The starting design was a helical minibinder of 91 residues, modelled against a bacterial FeS cluster biogenesis domain-containing protein.

Target sequence: MIQVTPAATREVFRLKSKQKSANALFRVRVQPGGCCGLYYQMTFDQALQPDDVVYKCGEIQVVIDTQSLSQLEGLTLDYSEDLMGGGFRFNNPNAAQTCGCSHSFVARV

Starting binder sequence: SEERRIRREIRRLFRRLRRLMRRMAAKAPLSPAQRRFLERVIREMPHDEQSQYEVHNMLRMLKEHLPDDPDFLEAARVHRRIHELFRRLYN

Structure prediction before any mutation:
């Protein structure tokens, strides 16, 4: 189960409204890289892949590829603004350690 | 047009931000993994709104190492301005 806060929901809708396609799909995935070894990536895709899972998180849908499922289970996606601008925050129970940038993490076993 | 002027200003601010981030990358006490990732972000940073979230996260990391550094303070201000300009284009 993935959760998206009201603040993050509003920001994702704002970004989606700027996409060329009204049917753009919001995807979150985990890839190797980043400060700590694993890195979150957010994209707007045009089509589902056969093995994708779609979570309905209130008013938005979040697409997760099969390889990312175990690393994102229980994730809460948040958004906040500060003096440097705005940023998404990933509150992930599967992270043993999160990098200071908050978009990179070390997985629990 | 106003949109064209704003986009030119955003491009100018991105170039300044990249220079500031390079200077900070050179002096911040980063781990090898942190340095490699920051340098990739600096090199590959597109000048669009979606890239702003990744840049914001790198600035948050840099704040932990260089909170009072003049380059960091200027970078924070520049990035906030880019954020505001994108809001004007899309609101």
């Amino acid at each position: 189960m993935i959760q998206v806060t009201p603040a993050a929901t509003r920001e994702v809708f704002r970004l989606k409204s700027k996409q060329k396609s009204a049917n753009a799909l919001f995807r979150v995935r985990v890839q190797p890289g980043g400060c700590c070894g694993l890195y979150y990536q957010m994209t707007f895709d045009q089509a589902l892949q056969p093995d994708d899972v779609v979570y309905k998180c209130g008013e938005i849908q979040v697409v997760i590829d099969t390889q990312s499922l175990s690393q994102l289970e229980g994730l809460t996606l948040d958004y906040s603004e500060d003096l440097m601008g705005g940023g998404f925050r990933f509150n992930n129970p599967n992270a043993a350690q999160t990098c200071g940038c908050s978009h990179s993490f070390v997985a629990r076993v | 047009s106003e949109e064209r002027r704003i986009r030119r200003e955003i491009r100018r601010l991105f170039r300044r931000l990249r220079r500031l981030m390079r200077r900070m990358a050179a002096k911040a006490p980063l781990s090898p993994a942190q340095r490699r990732f920051l340098e990739r972000v600096i090199r590959e940073m597109p000048h669009d709104e979606q890239s702003q979230y990744e840049v914001h996260n790198m600035l948050r990391m840099l704040k932990e190492h260089l909170p009072d550094d003049p380059d960091f303070l200027e970078a924070a201000r520049v990035h906030r301005r880019i954020h505001e300009l994108f809001r004007r284009l899309y609101n």

The binder lay against the target mainly through helices 3 and 4. On helix 3, Y53 sat among target E11, R14, L15, Y79 and F88, while N57, M58 and M61 met target C101. Binder H56 and much of helix 4 surrounded the target loop from D82 to G87, and Q34 and F37 of helix 2 covered target C35.

All structures and binding outcomes described here were computed, not measured. Each variant was made from the reference, the best design up to that point, and compared with it.

## Variant 1: H83Y

Binder H83, on helix 4, hydrogen-bonded to target E81 and rested on G85. With tyrosine in its place the design ranked about the same, and the reference was unchanged. The larger ring added a hydrogen bond to target Y79 and contact with G86, but binder R87 lost its own bond to Y79, so gains and losses may have cancelled.

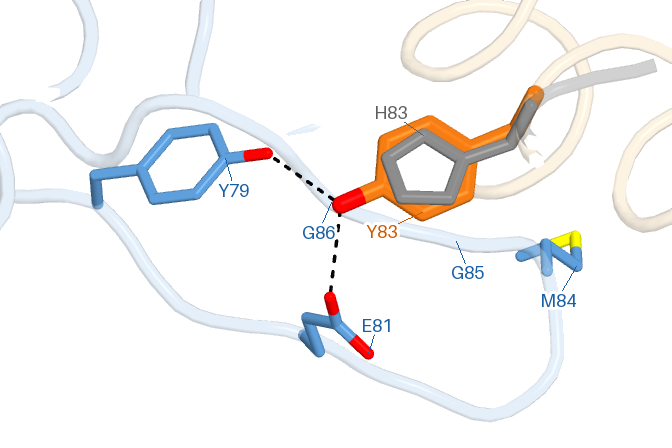
H83Y, with the old side chain in gray, the new one in orange, and target Y79, E81 and M84 to G86 in blue. Here and below, any dashes link polar atoms that lie close in one sampled model; the text counts only contacts that most of the models share.

## Variant 2: H56Y

Tyrosine replaced H56 of helix 3, which hydrogen-bonded to target D82 and lay along M84 to G87. The variant ranked better and became the reference. Y56 preserved these contacts and also packed against target D82, suggesting that the larger ring covered the loop more fully. Glycine-rich loops expose backbone on which a flat ring can rest.

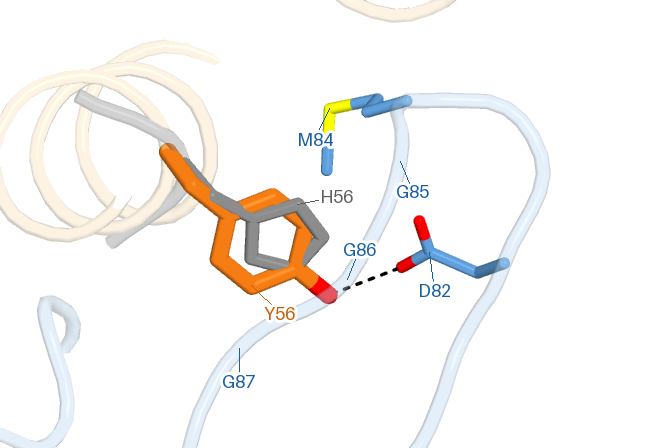
H56Y beside target D82 and M84 to G87.

## Variant 3: H79R and H83Y

Two helix 4 histidines were replaced: H79, which bonded to the backbone of target M84, and H83, which met target E81 and G85. The pair was predicted to be helpful and was carried forward. R79 hydrogen-bonded to the backbone of target M84 and G86, and Y83 to target Y79 and E81, probably holding the loop more completely. H83Y alone had been neutral, but on an earlier reference, so neither substitution could take sole credit.

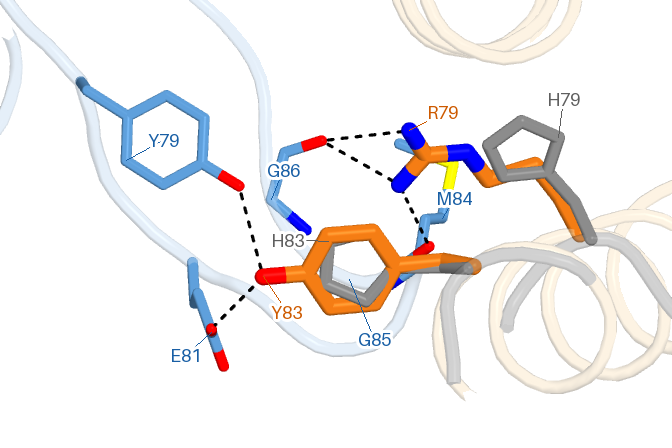
H79R and H83Y with target Y79, E81 and M84 to G86.

## Variant 4: E49Y and R87A

Binder E49, on helix 3, formed salt bridges with target R14 and K18, and R87, on helix 4, formed one with target E11. Changed to tyrosine and alanine, respectively, they gave a design that ranked worse and was dropped. Y49 hydrogen-bonded to target E11 and still touched L15 and K18, whereas A87 made no lasting contact. Lost charge pairing was the likely cost, although it could not be divided between the sites.

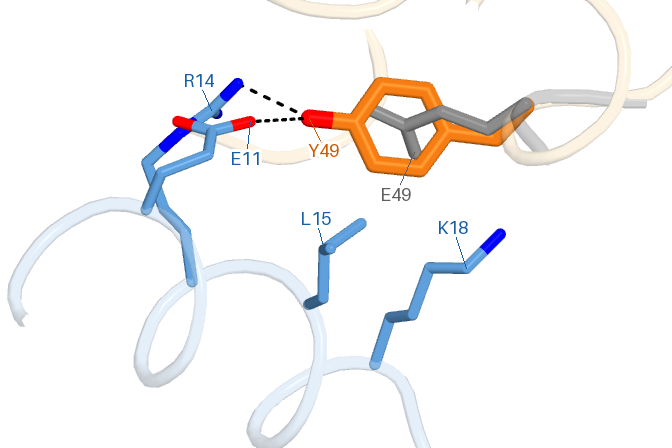
E49Y among target E11, R14, L15 and K18.

## Variant 5: A76F

Phenylalanine replaced A76 of helix 4, which sat against target M84. The result was expected to be a weaker binder and was not kept. The ring reached target L83 as well as M84, but binder F72 lost contact with M84, as though the added bulk had crowded out a neighbour.

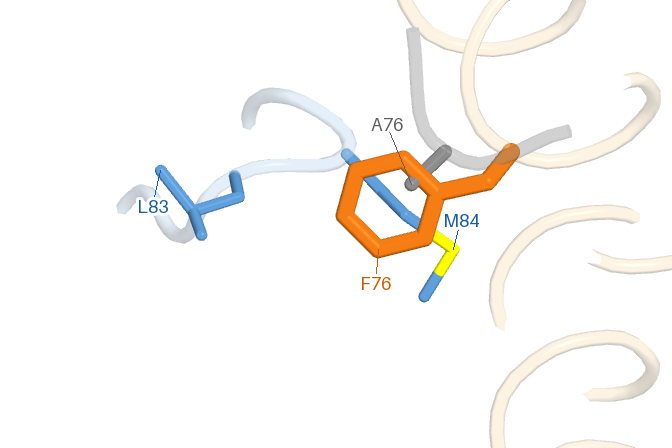
A76F next to target L83 and M84.

## Variant 6: R79I and Y90R

On helix 4, R79 bonded to the backbone of target M84 and G86, while Y90 had no persistent partner in this reference. Substituting both was predicted to be harmless, without gain, so the reference stood. I79 leaned on target M84, and R90 only grazed target K18. Nonpolar packing may have compensated for the lost hydrogen bonds, though opposing effects at the two sites remained possible.

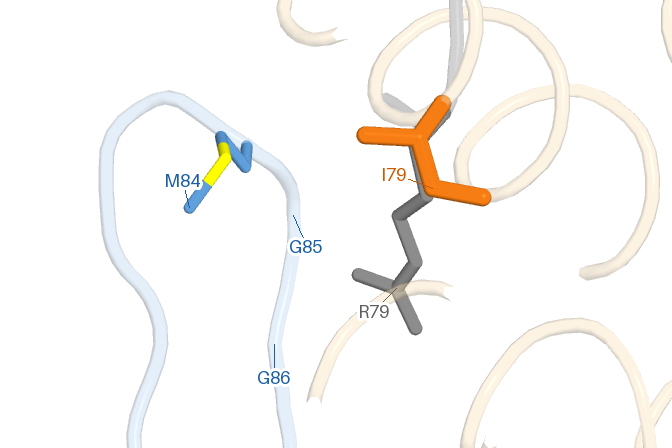
R79I alongside target M84, G85 and G86.

## Variant 7: P46R

Binder P46, in the loop before helix 3, had no regular contact with the target and was changed to arginine. This variant ranked better and became the reference. R46 made no lasting contact either, and binder Y83 lost its bond to target Y79, so the contacts did not explain the gain. Altered loop flexibility or overall charge may have contributed.

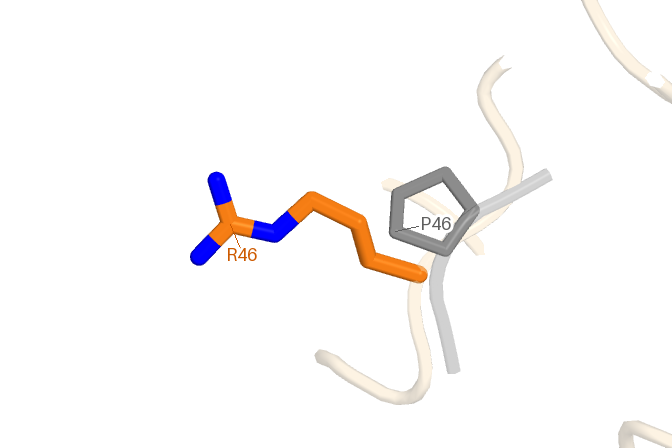
P46R, with no target residue near enough to be drawn.

## Variant 8: Y53F and R60I

Both substitutions fell on helix 3. Y53 hydrogen-bonded to target E11 and Y79 and nestled against L15, G87 and F88, while R60 lay near the similarly charged target R89. Together they were predicted to be harmful and were discarded. F53 retained most of the packing but no hydrogen bonds, and I60 touched target M84. The missing hydroxyl was a plausible cause, but its effect was not isolated.

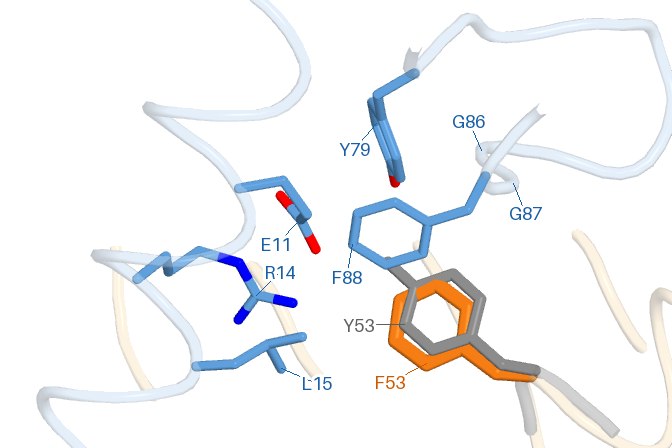
Y53F among target residues including E11, L15, Y79 and F88.

## Variant 9: Y53V

Here binder Y53 alone, with its bonds to target E11 and Y79 and its packing against L15 and F88, was changed to valine. The design ranked far worse, and tyrosine stayed. V53 had no sustained contact with the target, presumably because a short, branched side chain could not reach the surface that the ring had covered.

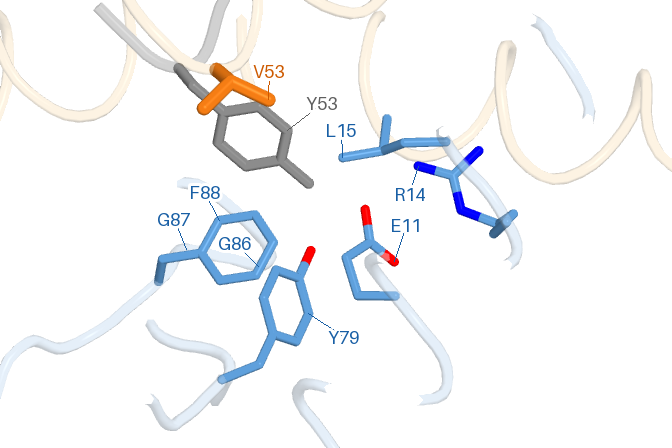
Y53V with target residues including E11, L15, Y79 and F88.

## Variant 10: E64L

Leucine replaced E64 of helix 3, which only brushed target G100. The ranking was essentially unchanged, and the substitution was not adopted. L64 settled against target G100, but this small peripheral contact apparently added little.

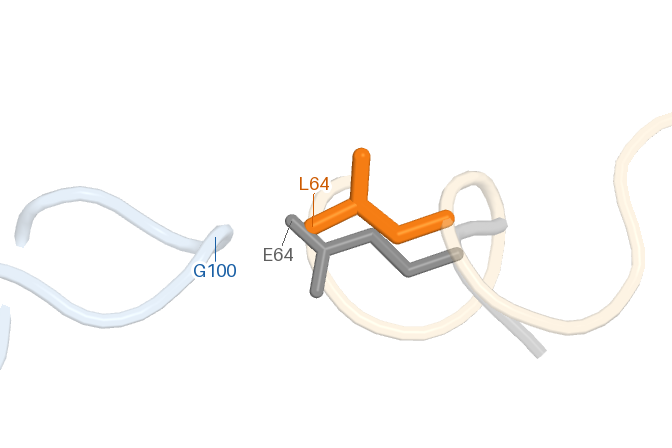
E64L near target G100.

## Variant 11: Q34L

Binder Q34, which rested on target C35 from helix 2, became leucine. A weaker binder was expected from this change, so the reference remained. L34 still touched target C35. Elsewhere, binder N57 and R60 gained contacts, while M58 lost target C101. That loss, or removal of the polar amide, may have mattered, but the contacts gave no clear answer.

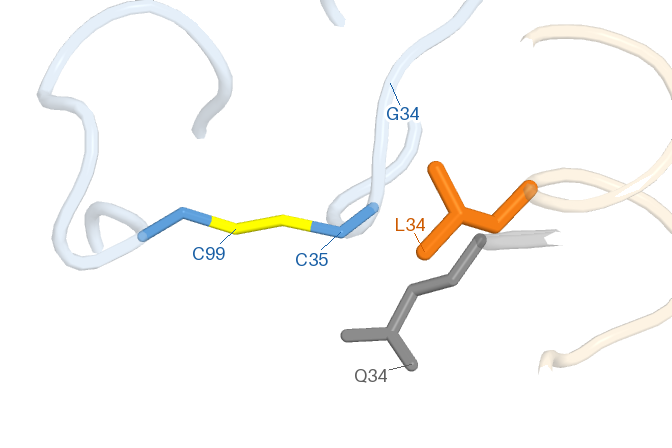
Binder Q34L beside target G34, C35 and C99.

## Variant 12: F86M

F86 of helix 4, in only glancing contact with target R14 and K18, was exchanged for methionine. The variant ranked worse and was set aside. M86 did not consistently reach the target, and despite some gains elsewhere, the backbone hydrogen bond between binder R80 and target M84 disappeared. The rigid ring may have helped to position helix 4.

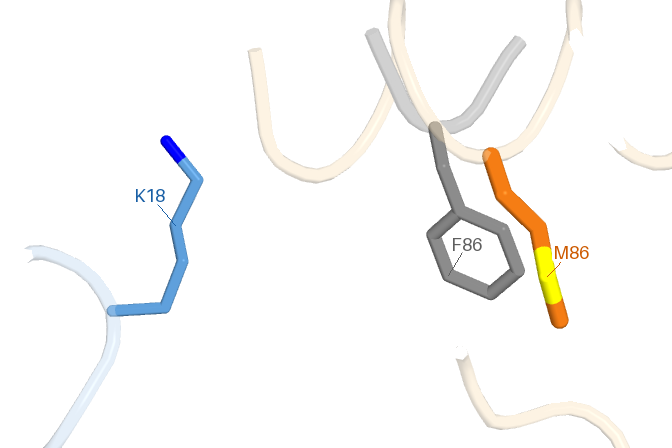
F86M near target K18.

## Variant 13: F37E

Glutamate replaced F37 of helix 2, which lay against target G34 and Y39. The substitution was predicted to be harmless but brought no advantage and was not retained. E37 touched target G34 and C35, implying that aromatic contact with Y39 was dispensable at this position.

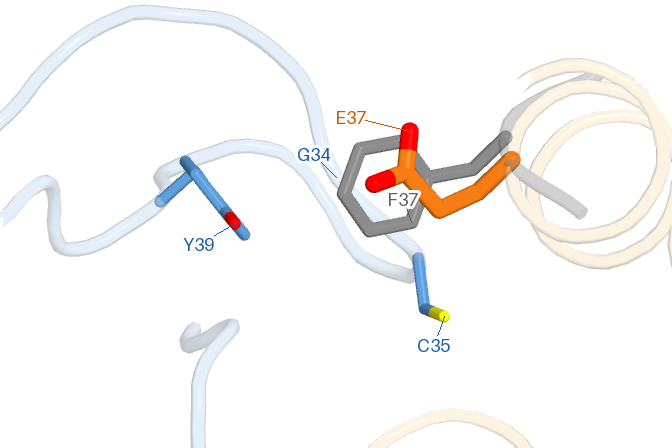
F37E with target G34, C35 and Y39.

## Variant 14: Q34V

Binder Q34, the neighbour of target C35, was this time changed to valine. The design ranked worse, and glutamine was kept. V34 still met target C35, and no contact was lost elsewhere, so the contacts left the result unexplained. Since leucine had also fared worse, the site may favor a polar side chain over an aliphatic one.

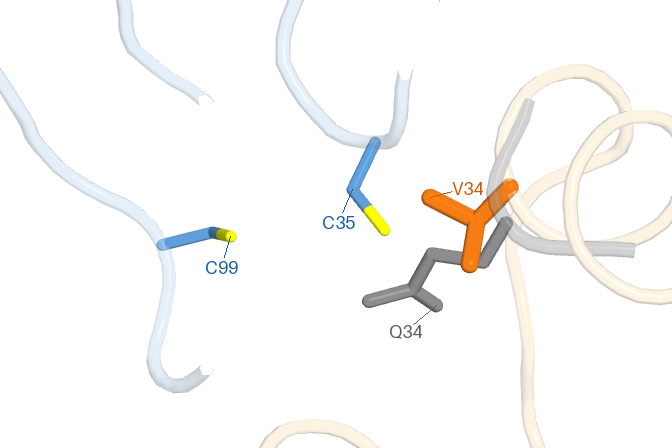
Binder Q34V beside target C35 and C99.

## Variant 15: E49R

Arginine reversed the charge of binder E49, which paired with target R14 and K18 but also lay near the acidic E11. The variant was expected to be a much weaker binder and was rejected. R49 formed a salt bridge with target E11, yet gave up the original pairings and placed positive charge beside R14. The target's basic residues therefore seemed to set the preference here.

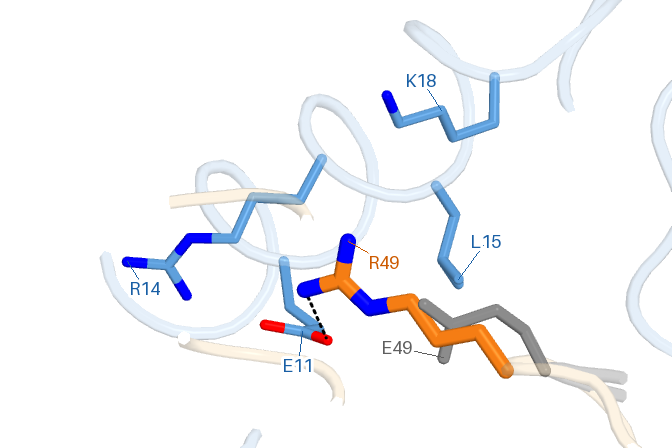
E49R among target E11, R14, L15 and K18.

## Variant 16: F37Y

This substitution added a hydroxyl to binder F37, the ring against target G34 and Y39. It was predicted to be harmful and was not carried forward. Y37 touched target G34 and C35, as the tolerated glutamate had, but binder M58 and M61 both lost target C101. Disturbance of that adjacent packing was thus the likelier explanation.

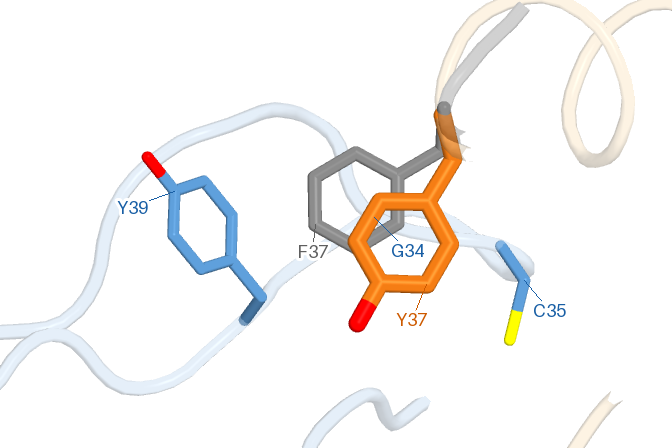
F37Y with target G34, C35 and Y39.

## Variant 17: Q52Y and E64I

On helix 3, Q52 made marginal contact with target R14, as did E64 with target G100. With tyrosine and isoleucine in their places, the design ranked far worse and was dropped. Y52 skimmed target G86, I64 rested on G100, and binder R80 lost its backbone bond to target M84. These modest changes did not readily explain so large a decline, and neither substitution was tested alone.

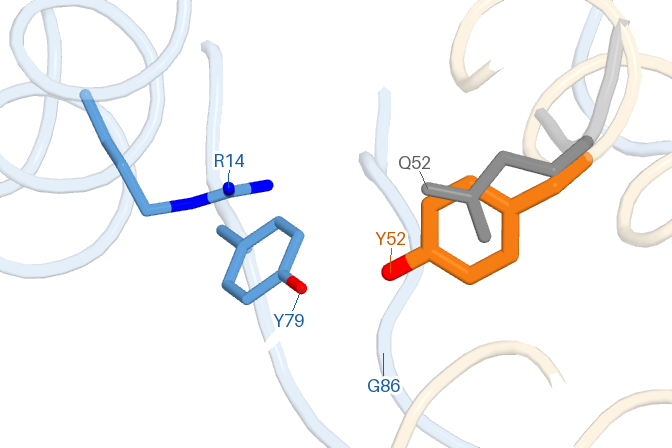
Q52Y with target R14, Y79 and G86.

## The resulting design

The best design overall was variant 7, carrying P46R, H56Y, H79R and H83Y. It ranked far better than the start, and its interface was predicted with confidence.

Final binder sequence: SEERRIRREIRRLFRRLRRLMRRMAAKAPLSPAQRRFLERVIREMRHDEQSQYEVYNMLRMLKEHLPDDPDFLEAARVRRRIYELFRRLYN

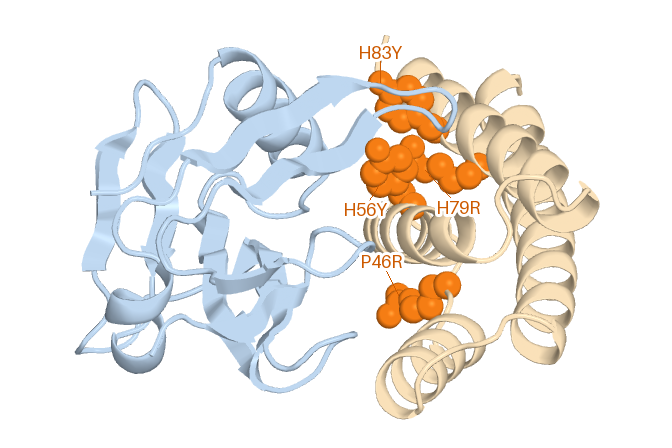
The final complex, with the target in pale blue, the binder in pale orange, and side chains that differ from the start as orange spheres.

The predictions favored a binder anchored by tyrosines on helix 3. Position 53 called for a ring long enough to reach target L15 and F88, probably with a hydroxyl for E11 and Y79, and position 56 did better with tyrosine than histidine over the target's D82 to G87 loop. An acidic residue was favored at binder position 49, facing target R14 and K18, while the support for R87 opposite target E11 was less direct.

On helix 4, the predictions favored R79 and Y83 together against the same target loop and the adjoining E81, although isoleucine at 79 was tolerated alongside Y90R. They also preferred the small A76 beside target M84. Away from the centre of the interface, binder Q34, R46 and F86 were favored for less certain reasons.

The changes most strongly disfavored were shortening Y53 to valine, reversing the charge of E49, and combining Q52Y with E64I. Added bulk at binder positions 37 and 76 was also predicted to be harmful, apparently because it disturbed existing packing around target C101 and M84.